# Interface mutations in a minibinder for a bacterial ArsR-type protein

The binder covers a largely helical surface of a bacterial HTH arsR-type domain-containing protein. Helices near the target's N terminus meet a later, tryptophan-bearing helix to form a nonpolar patch with charged edges.

Target sequence: MKEIIAIAKALSDENRVKALVLLCNREICVCQIVEFLKLAPSTVSKHMSILKAAGLVESRKDERWMYYRLAHKEVTPAVSDILNWLTSHLGKENGKGVCCGIPIPKSILEMKCPKKKS

Starting 68-residue binder: NDVLKFAKKILKDPEKNPKSNEQFVIIVYYIPIEYLKNGKGDSKEDKKEAKEIIKIAKKLLKKIKKKQ

Co-folded model of the target and the binder:
């Protein structure tokens, strides 16, 4: 029950739903998420930590930049069902630049975080 | 309203609907409840839609529990 409520709370925010849609079948840098949501970076970080705490996303850090993807390791049945539903609907709408009724600009998908020299 | 559209689409998807995992339907039942707690459902349309989603999810939960 605590896990289920945490997942529901994570999904009860428009920005977090948009972020999940952006992550479907992709690994996305935090800078792409910031540009997509048009929120302050600290606000985006808080949203992503909520999604991570609910078990919906995973992160990795590449020196300076956080990268996010939908969780896929050791996910619970509840998380698996939500994420499987989301990604199956992405496949139906992806060719139209829309996922789950949420448009994803091509420029966001092609954007890259600034690379480090080392 | 992307939250309510998301929740409603999940519950009305005939391929995933009442044969879905009980935990899945419970999650979607709580989405509109938590959304309204955040004060984001100020419009009459959002409140009505949230209540509709809750009703649909409750019916699905009753169906799932009968089969158990």
């Amino acid at each position: 029950m605590k896990e289920i409520i945490a997942i529901a709370k994570a999904l009860s925010d428009e920005n977090r739903v948009k972020a999940l849609v952006l992550l479907c079948n992709r690994e996305i840098c935090v800078c792409q998420i910031v540009e997509f949501l048009k929120l302050a970076p600290s606000t985006v970080s808080k949203h992503m930590s909520i999604l991570k705490a609910a078990g919906l996303v995973e992160s990795r850090k590449d020196e300076r930049w956080m990268y996010y993807r939908l969780a896929h390791k050791e996910v619970t049945p509840a998380v698996s069902d939500i994420l499987n539903w989301l990604t199956s609907h992405l496949g139906k709408e992806n060719g139209k630049g829309v996922c789950c009724g949420i448009p994803i600009p091509k420029s966001i998908l092609e954007m890259k975080c600034p690379k480090k020299k080392s | 309203n992307d939250v309510l559209k998301f929740a409603k689409k999940i519950l009305k998807d005939p391929e995933k609907n009442p044969k879905s995992n009980e935990q899945f339907v419970i999650i979607v039942y709580y989405i509109p409840i938590e959304y309204l707690k955040n004060g984001k459902g100020d419009s009459k349309e959002d409140k009505k839609e949230a209540k509709e989603i809750i009703k649909i999810a409750k019916k699905l939960l009753k169906k799932i529990k009968k089969k158990q």

All structures and effects on binding described here are computed, and none has been measured. Each step mutates the parent, the best design up to that point.

Initially, binder helix 1 places Phe6 against target Leu11, Val17 and Trp85. Binder helix 2 sets Phe24 beside the same tryptophan, and Ile27 among target Ile4, Ile7, Ala8, Ala78 and Ile82.

## The two contact helices

In step 1, K5M+K9M+E34T ranks far below the parent. Binder Lys5 has no stable contact, but Lys9 pairs with target Glu93, and binder Glu34 lies against target Lys9. Methionine cannot keep that salt bridge, although without a reliable pose for the variant the cause stays uncertain.

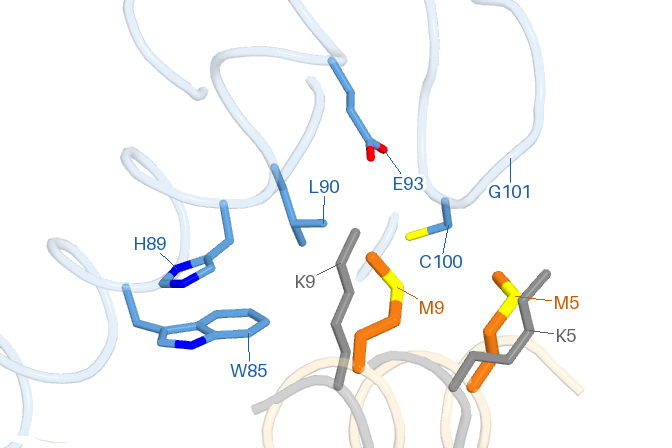
K9M and K5M near target Trp85, Glu93 and Cys100, with old side chains gray, new ones orange and target residues blue. Here and below, any dashes link polar atoms that lie close in one sampled model; the discussion ignores those that don't recur across predictions.

V3M+K5S+Y30V, step 2, is predicted to weaken binding greatly. In the parent, Val3 rests on target Ser12, Asp13 and Glu14, and Tyr30 on target Ile5. The variant has no dependable placement; methionine may crowd the first site, while valine may fall short of the second.

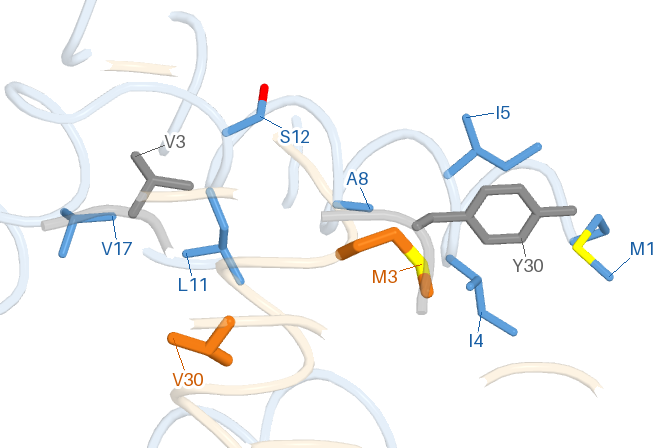
V3M and Y30V with target Ile5, Ser12 and Val17.

Step 3, F6Y+D13N+E34F, scores far below the parent. It adds a hydroxyl at Phe6's nonpolar site, alters binder Asp13, which hydrogen-bonds to target Trp85 and His89, and removes an acid beside target Lys9. Any of these could explain why no clear pose emerges.

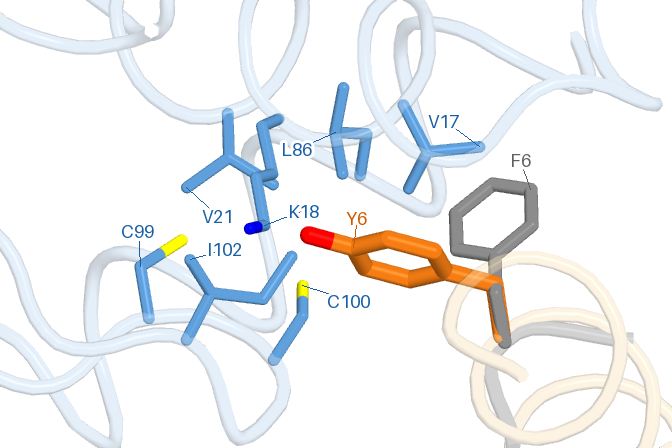
F6Y with target Val17, Val21 and Leu86.

D2W+V3R+I27L+E34Q ranks much lower in step 4. Bulkier residues replace binder Asp2, next to target Ile102, and Val3, while leucine moves the branch of the closely packed Ile27. Poor fit is plausible, but the new contacts are unresolved.

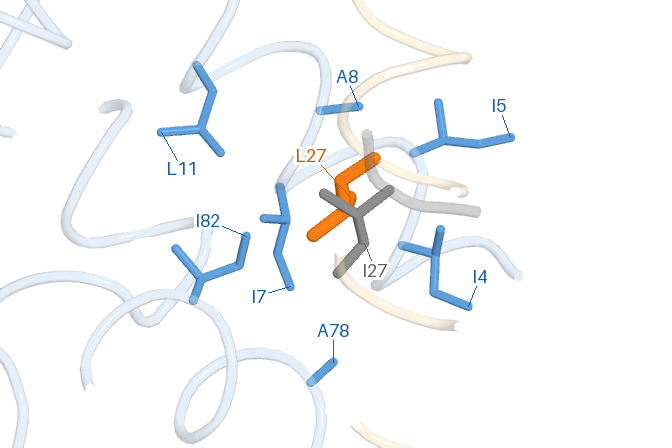
I27L among target Ile4, Ile7 and Ile82.

In step 5, F6M alone is predicted to be very harmful. A flexible thioether replaces the ring that meets target Leu11, Val17 and Trp85, and the binder no longer docks convincingly. The starting interface apparently depends on this ring.

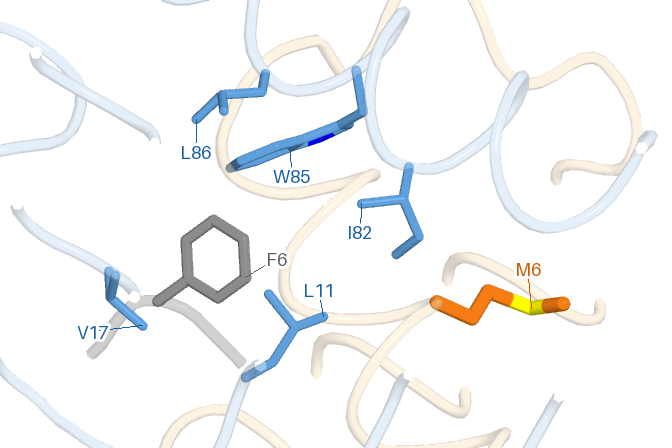
F6M with target Leu11, Val17 and Trp85.

E15R+I27G, step 6, scores far below the parent. Binder Glu15 pairs with target Lys92, which arginine would be expected to repel. Glycine removes Ile27's side-chain packing and may destabilize helix 2. With the complex poorly defined, these effects cannot be separated.

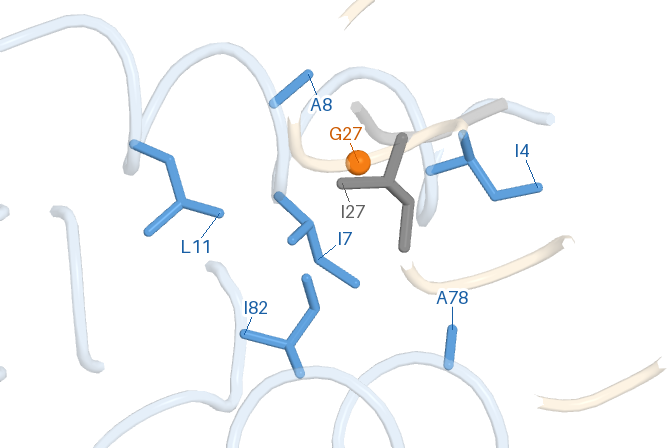
I27G with target Ile4, Ile7 and Ala78.

Step 7, E34L+Y35F, is predicted to weaken binding sharply. The binder loses the carboxylate beside target Lys9 and the hydroxyl of Tyr35, a residue that only grazes target Ser12 and Glu14. Nonpolar replacements may suit this polar rim poorly, though no trustworthy pose confirms it.

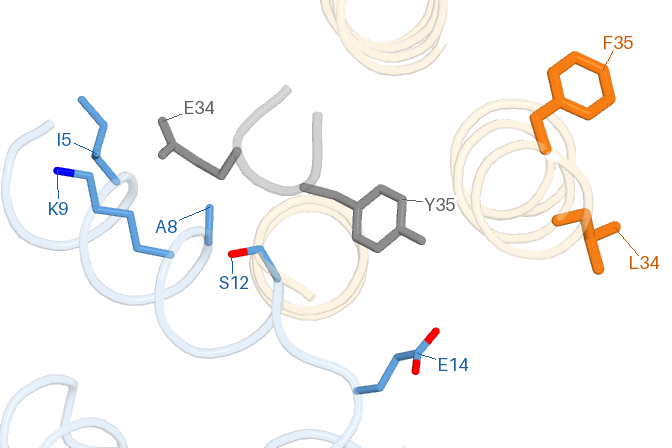
E34L and Y35F beside target Lys9, Ser12 and Glu14.

## Around target Ser12 and Val17

In step 8, V3T+N38Y ranks far lower than the parent. Threonine makes binder position 3 more polar, and a large ring replaces Asn38, which hydrogen-bonds to target Ser12. Crowding is one possible cause, but the variant's placement is uncertain.

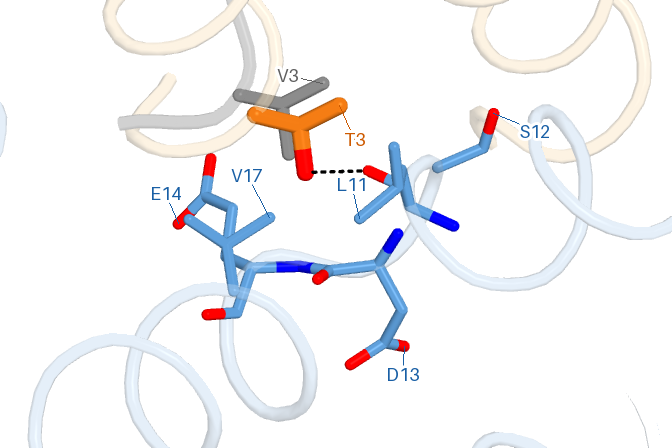
V3T with target Ser12, Asp13 and Glu14.

D2M+F6M+N38E, step 9, scores above the parent and replaces it. Whereas binder Asp2 touches only target Ile102, Met2 also reaches target Glu14, Lys18 and Cys100. Met6 keeps target Val17 and Trp85 but loses Leu11. Glu38 trades the hydrogen bond to target Ser12 for a salt bridge with target Arg16, despite lying near target Asp13. Binder Lys9 loses its salt bridge. Since F6M alone ranks far lower, one or both accompanying mutations presumably compensate for it.

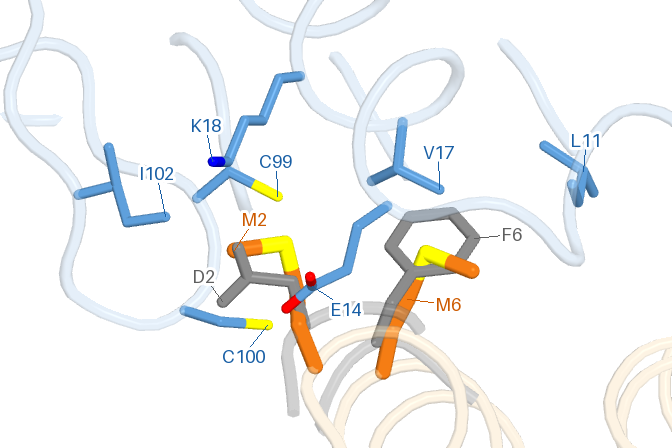
F6M and D2M with target Val17, Lys18, Cys100 and Ile102.

## The Trp85 helix and its surroundings

Step 10, N21S+K66A, is predicted to be harmless but brings no gain, so the parent stays. Neither original residue has a lasting target contact. Binder Ser21 merely brushes target Ala78 and Asp81, and Ala66 remains unengaged.

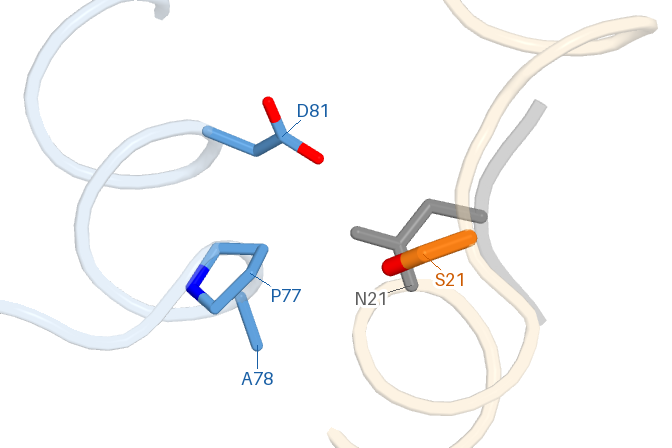
N21S near target Pro77, Ala78 and Asp81.

K16R+F24L is predicted to strengthen binding in step 11 and is carried forward. Binder position 16 loses its contact with target His89. Phe24 touches target Asp81 and Ile82, whereas Leu24 keeps only Ile82. Binder Met6 shifts from target Trp85 to Leu86, and Gln23 gains target Ala78. The smaller leucine may let the helices settle differently, but other contacts are lost too, and the gain has no clear explanation.

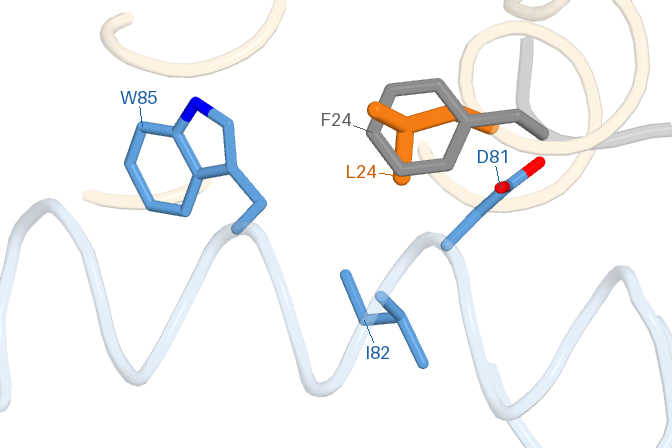
F24L with target Asp81, Ile82 and Trp85.

In step 12, V3P+K9R+Q23N ranks about level with the parent and is not kept. Binder Pro3 preserves valine's contacts, and Arg9 lies on target Trp85 as lysine does. Asn23 retains target Ala78 and adds a hydrogen bond to target Asp81, without net benefit.

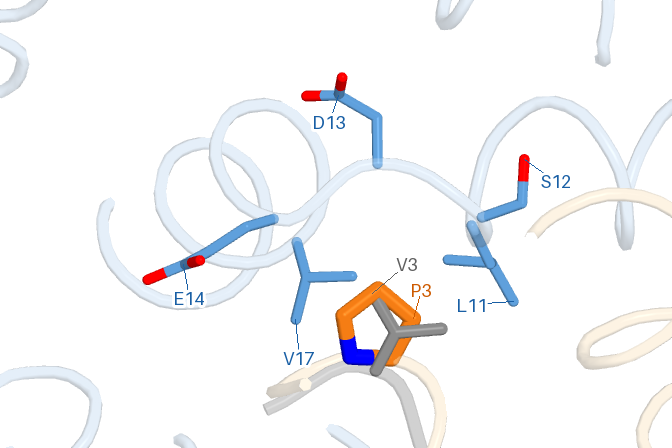
V3P beside target Ser12, Asp13 and Glu14.

D13S alone, step 13, ranks higher and gives the new parent. Binder Asp13 hydrogen-bonds to target Trp85 and His89, whereas Ser13 packs against both, and binder Leu24 now reaches the tryptophan too. A small neutral side chain probably costs less to shield from water beside these rings than a carboxylate does.

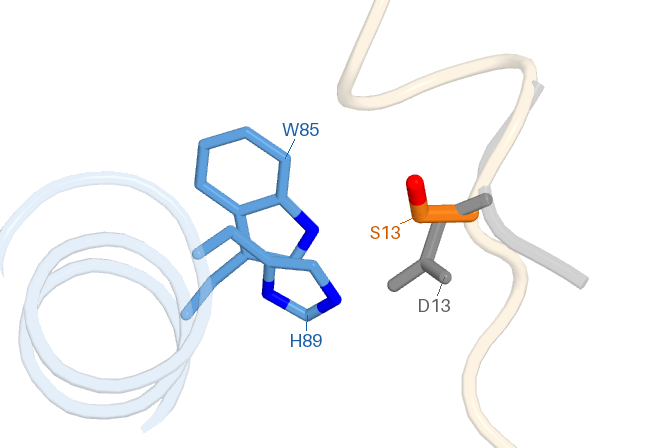
D13S with target Trp85 and His89.

## The Ile4 patch and the interface edges

Step 14, M2Y+I27L+Y35H, scores far below the parent. There, binder Met2 fits among target Glu14, Val17, Lys18 and Cys100, Ile27 meets target Ile4 and Ile7, and Tyr35 touches target Ser12. The variant has no reliable pose. I27L also appears in step 4, which suggests, without isolating it, that isoleucine's shape matters.

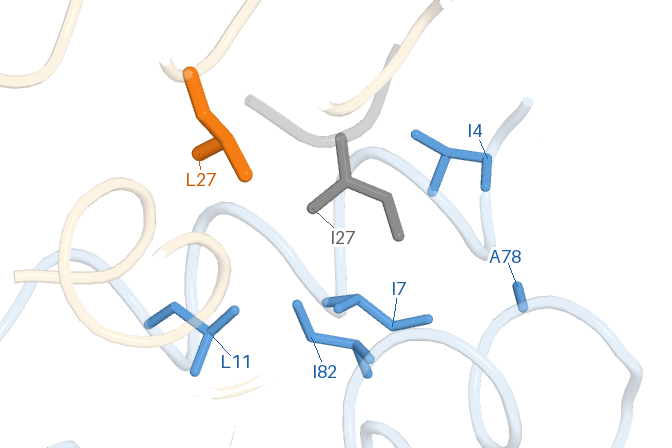
I27L with target Ile4, Ile7 and Leu11.

K9M+P14V+I26Q+E34T is predicted to be helpful in step 15, and all four mutations are kept. Binder Met9 retains target Trp85 and adds Leu90, extending the nonpolar contact. Gln26 rests on target Ile4, which Ile26 only skims. Thr34 gives up target Ala8, keeps target Lys9 and hydrogen-bonds to target Ser12. Binder position 14 makes no stable contact either way. K9M and E34T also feature in step 1; methionine may be easier to accept now because the salt bridge to target Glu93 is already gone.

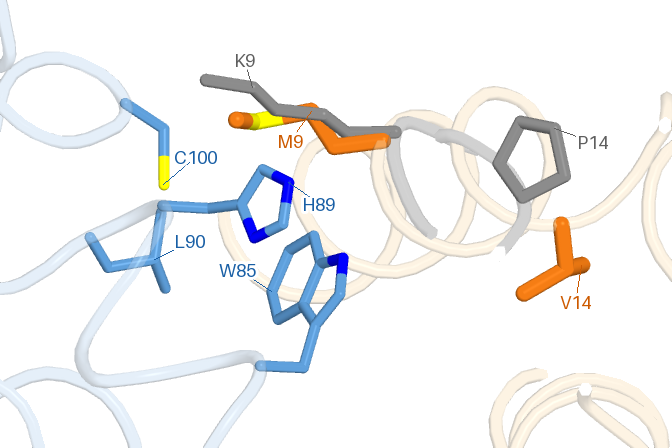
K9M and P14V with target Trp85, His89 and Leu90.

In step 16, N1Y+L24H+I27Y+Y30T ranks far lower. Binder Asn1 has no steady partner, but Leu24, Ile27 and Tyr30 together cover a strip including target Ile4, Ile5, Ile7, Ile82 and Trp85. Added polarity at 24, bulk at 27 or lost reach at 30 could each disrupt it; the new contacts are undetermined.

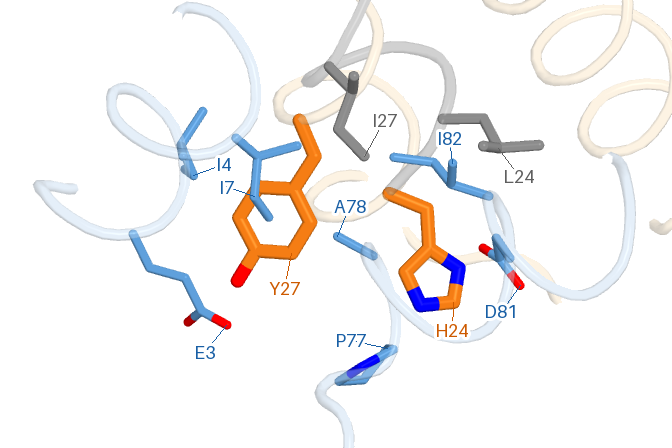
I27Y and L24H with target Ile4, Ile7, Asp81 and Ile82.

I10L+Q23N+D46E, step 17, scores about the same as the parent, which stays. Binder Leu10 meets target Trp85 as isoleucine does, and position 46 remains out of contact. Gln23 lies against target Ala78 and Asp81; Asn23 hydrogen-bonds to the latter, again without overall gain, while binder Leu24 loses target Trp85.

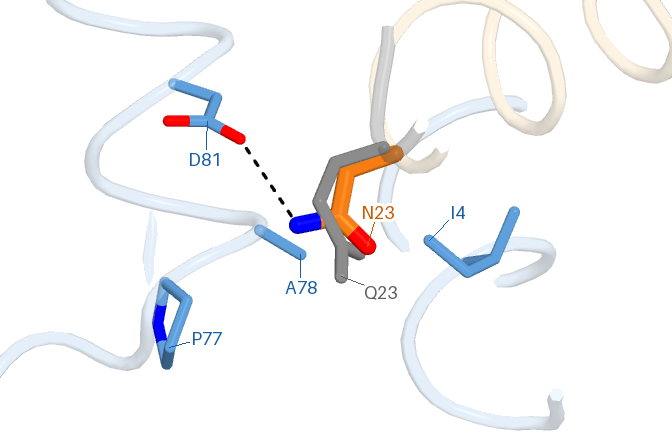
Q23N near target Ala78 and Asp81.

In step 18, K5M is predicted to leave binding essentially unchanged and is not adopted. Binder Lys5 touches target Cys100 and Met5 has no steady contact, so this interaction seems dispensable. All three mutations of step 1 are now tolerated together, showing how much the surrounding sequence matters.

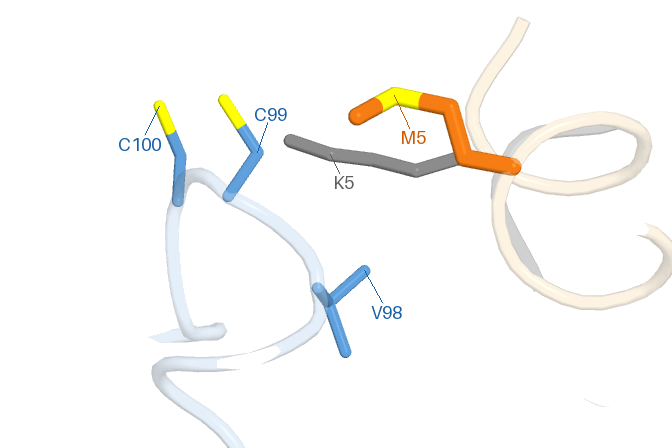
K5M near target Val98, Cys99 and Cys100.

## What the target surface favors

The best design comes from step 15 and ranks far above the start, with a confidently predicted interface. It carries D2M+F6M+K9M+D13S+P14V+K16R+F24L+I26Q+E34T+N38E.

Final sequence: NMVLKMAKMILKSVERNPKSNEQLVQIVYYIPITYLKEGKGDSKEDKKEAKEIIKIAKKLLKKIKKKQ

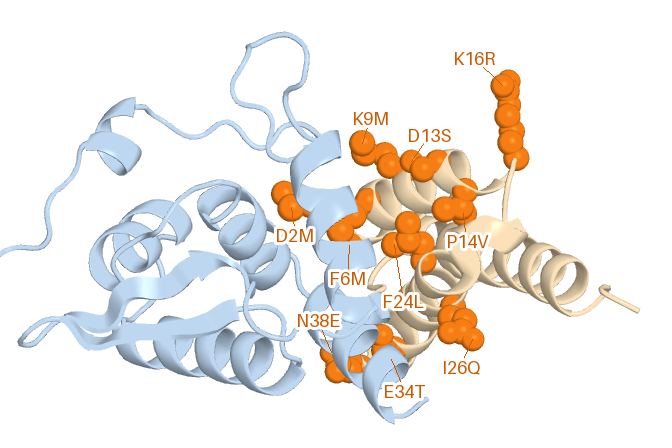
The final complex, with the target pale blue, the binder pale orange and side chains that differ from the start as orange spheres.

On binder helix 1, the predictions favor flexible nonpolar side chains: Met2 against target Val17, Lys18 and Ile102, and Met6, Met9 and Ile10 around target Trp85. The methionines are supported only in combination with other mutations. Small, neutral Ser13, which hydrogen-bonds to that tryptophan in the final model, is the only gain traced to a single mutation.

On binder helix 2, they favor aliphatic Leu24, Ile27 and Ile31 over the nonpolar patch, Tyr30 across the target's N terminus, and a small polar residue at 34 beside target Ser12. Binder Lys40 supplies a positive partner for target Asp13.

The predictions argue against replacing binder Ile27 or shrinking Tyr30, placing aromatic rings at position 2, or putting large nonpolar residues at 34, although each is tested only alongside other mutations. They also disfavor exchanging Phe6 for methionine without supporting changes elsewhere in the interface.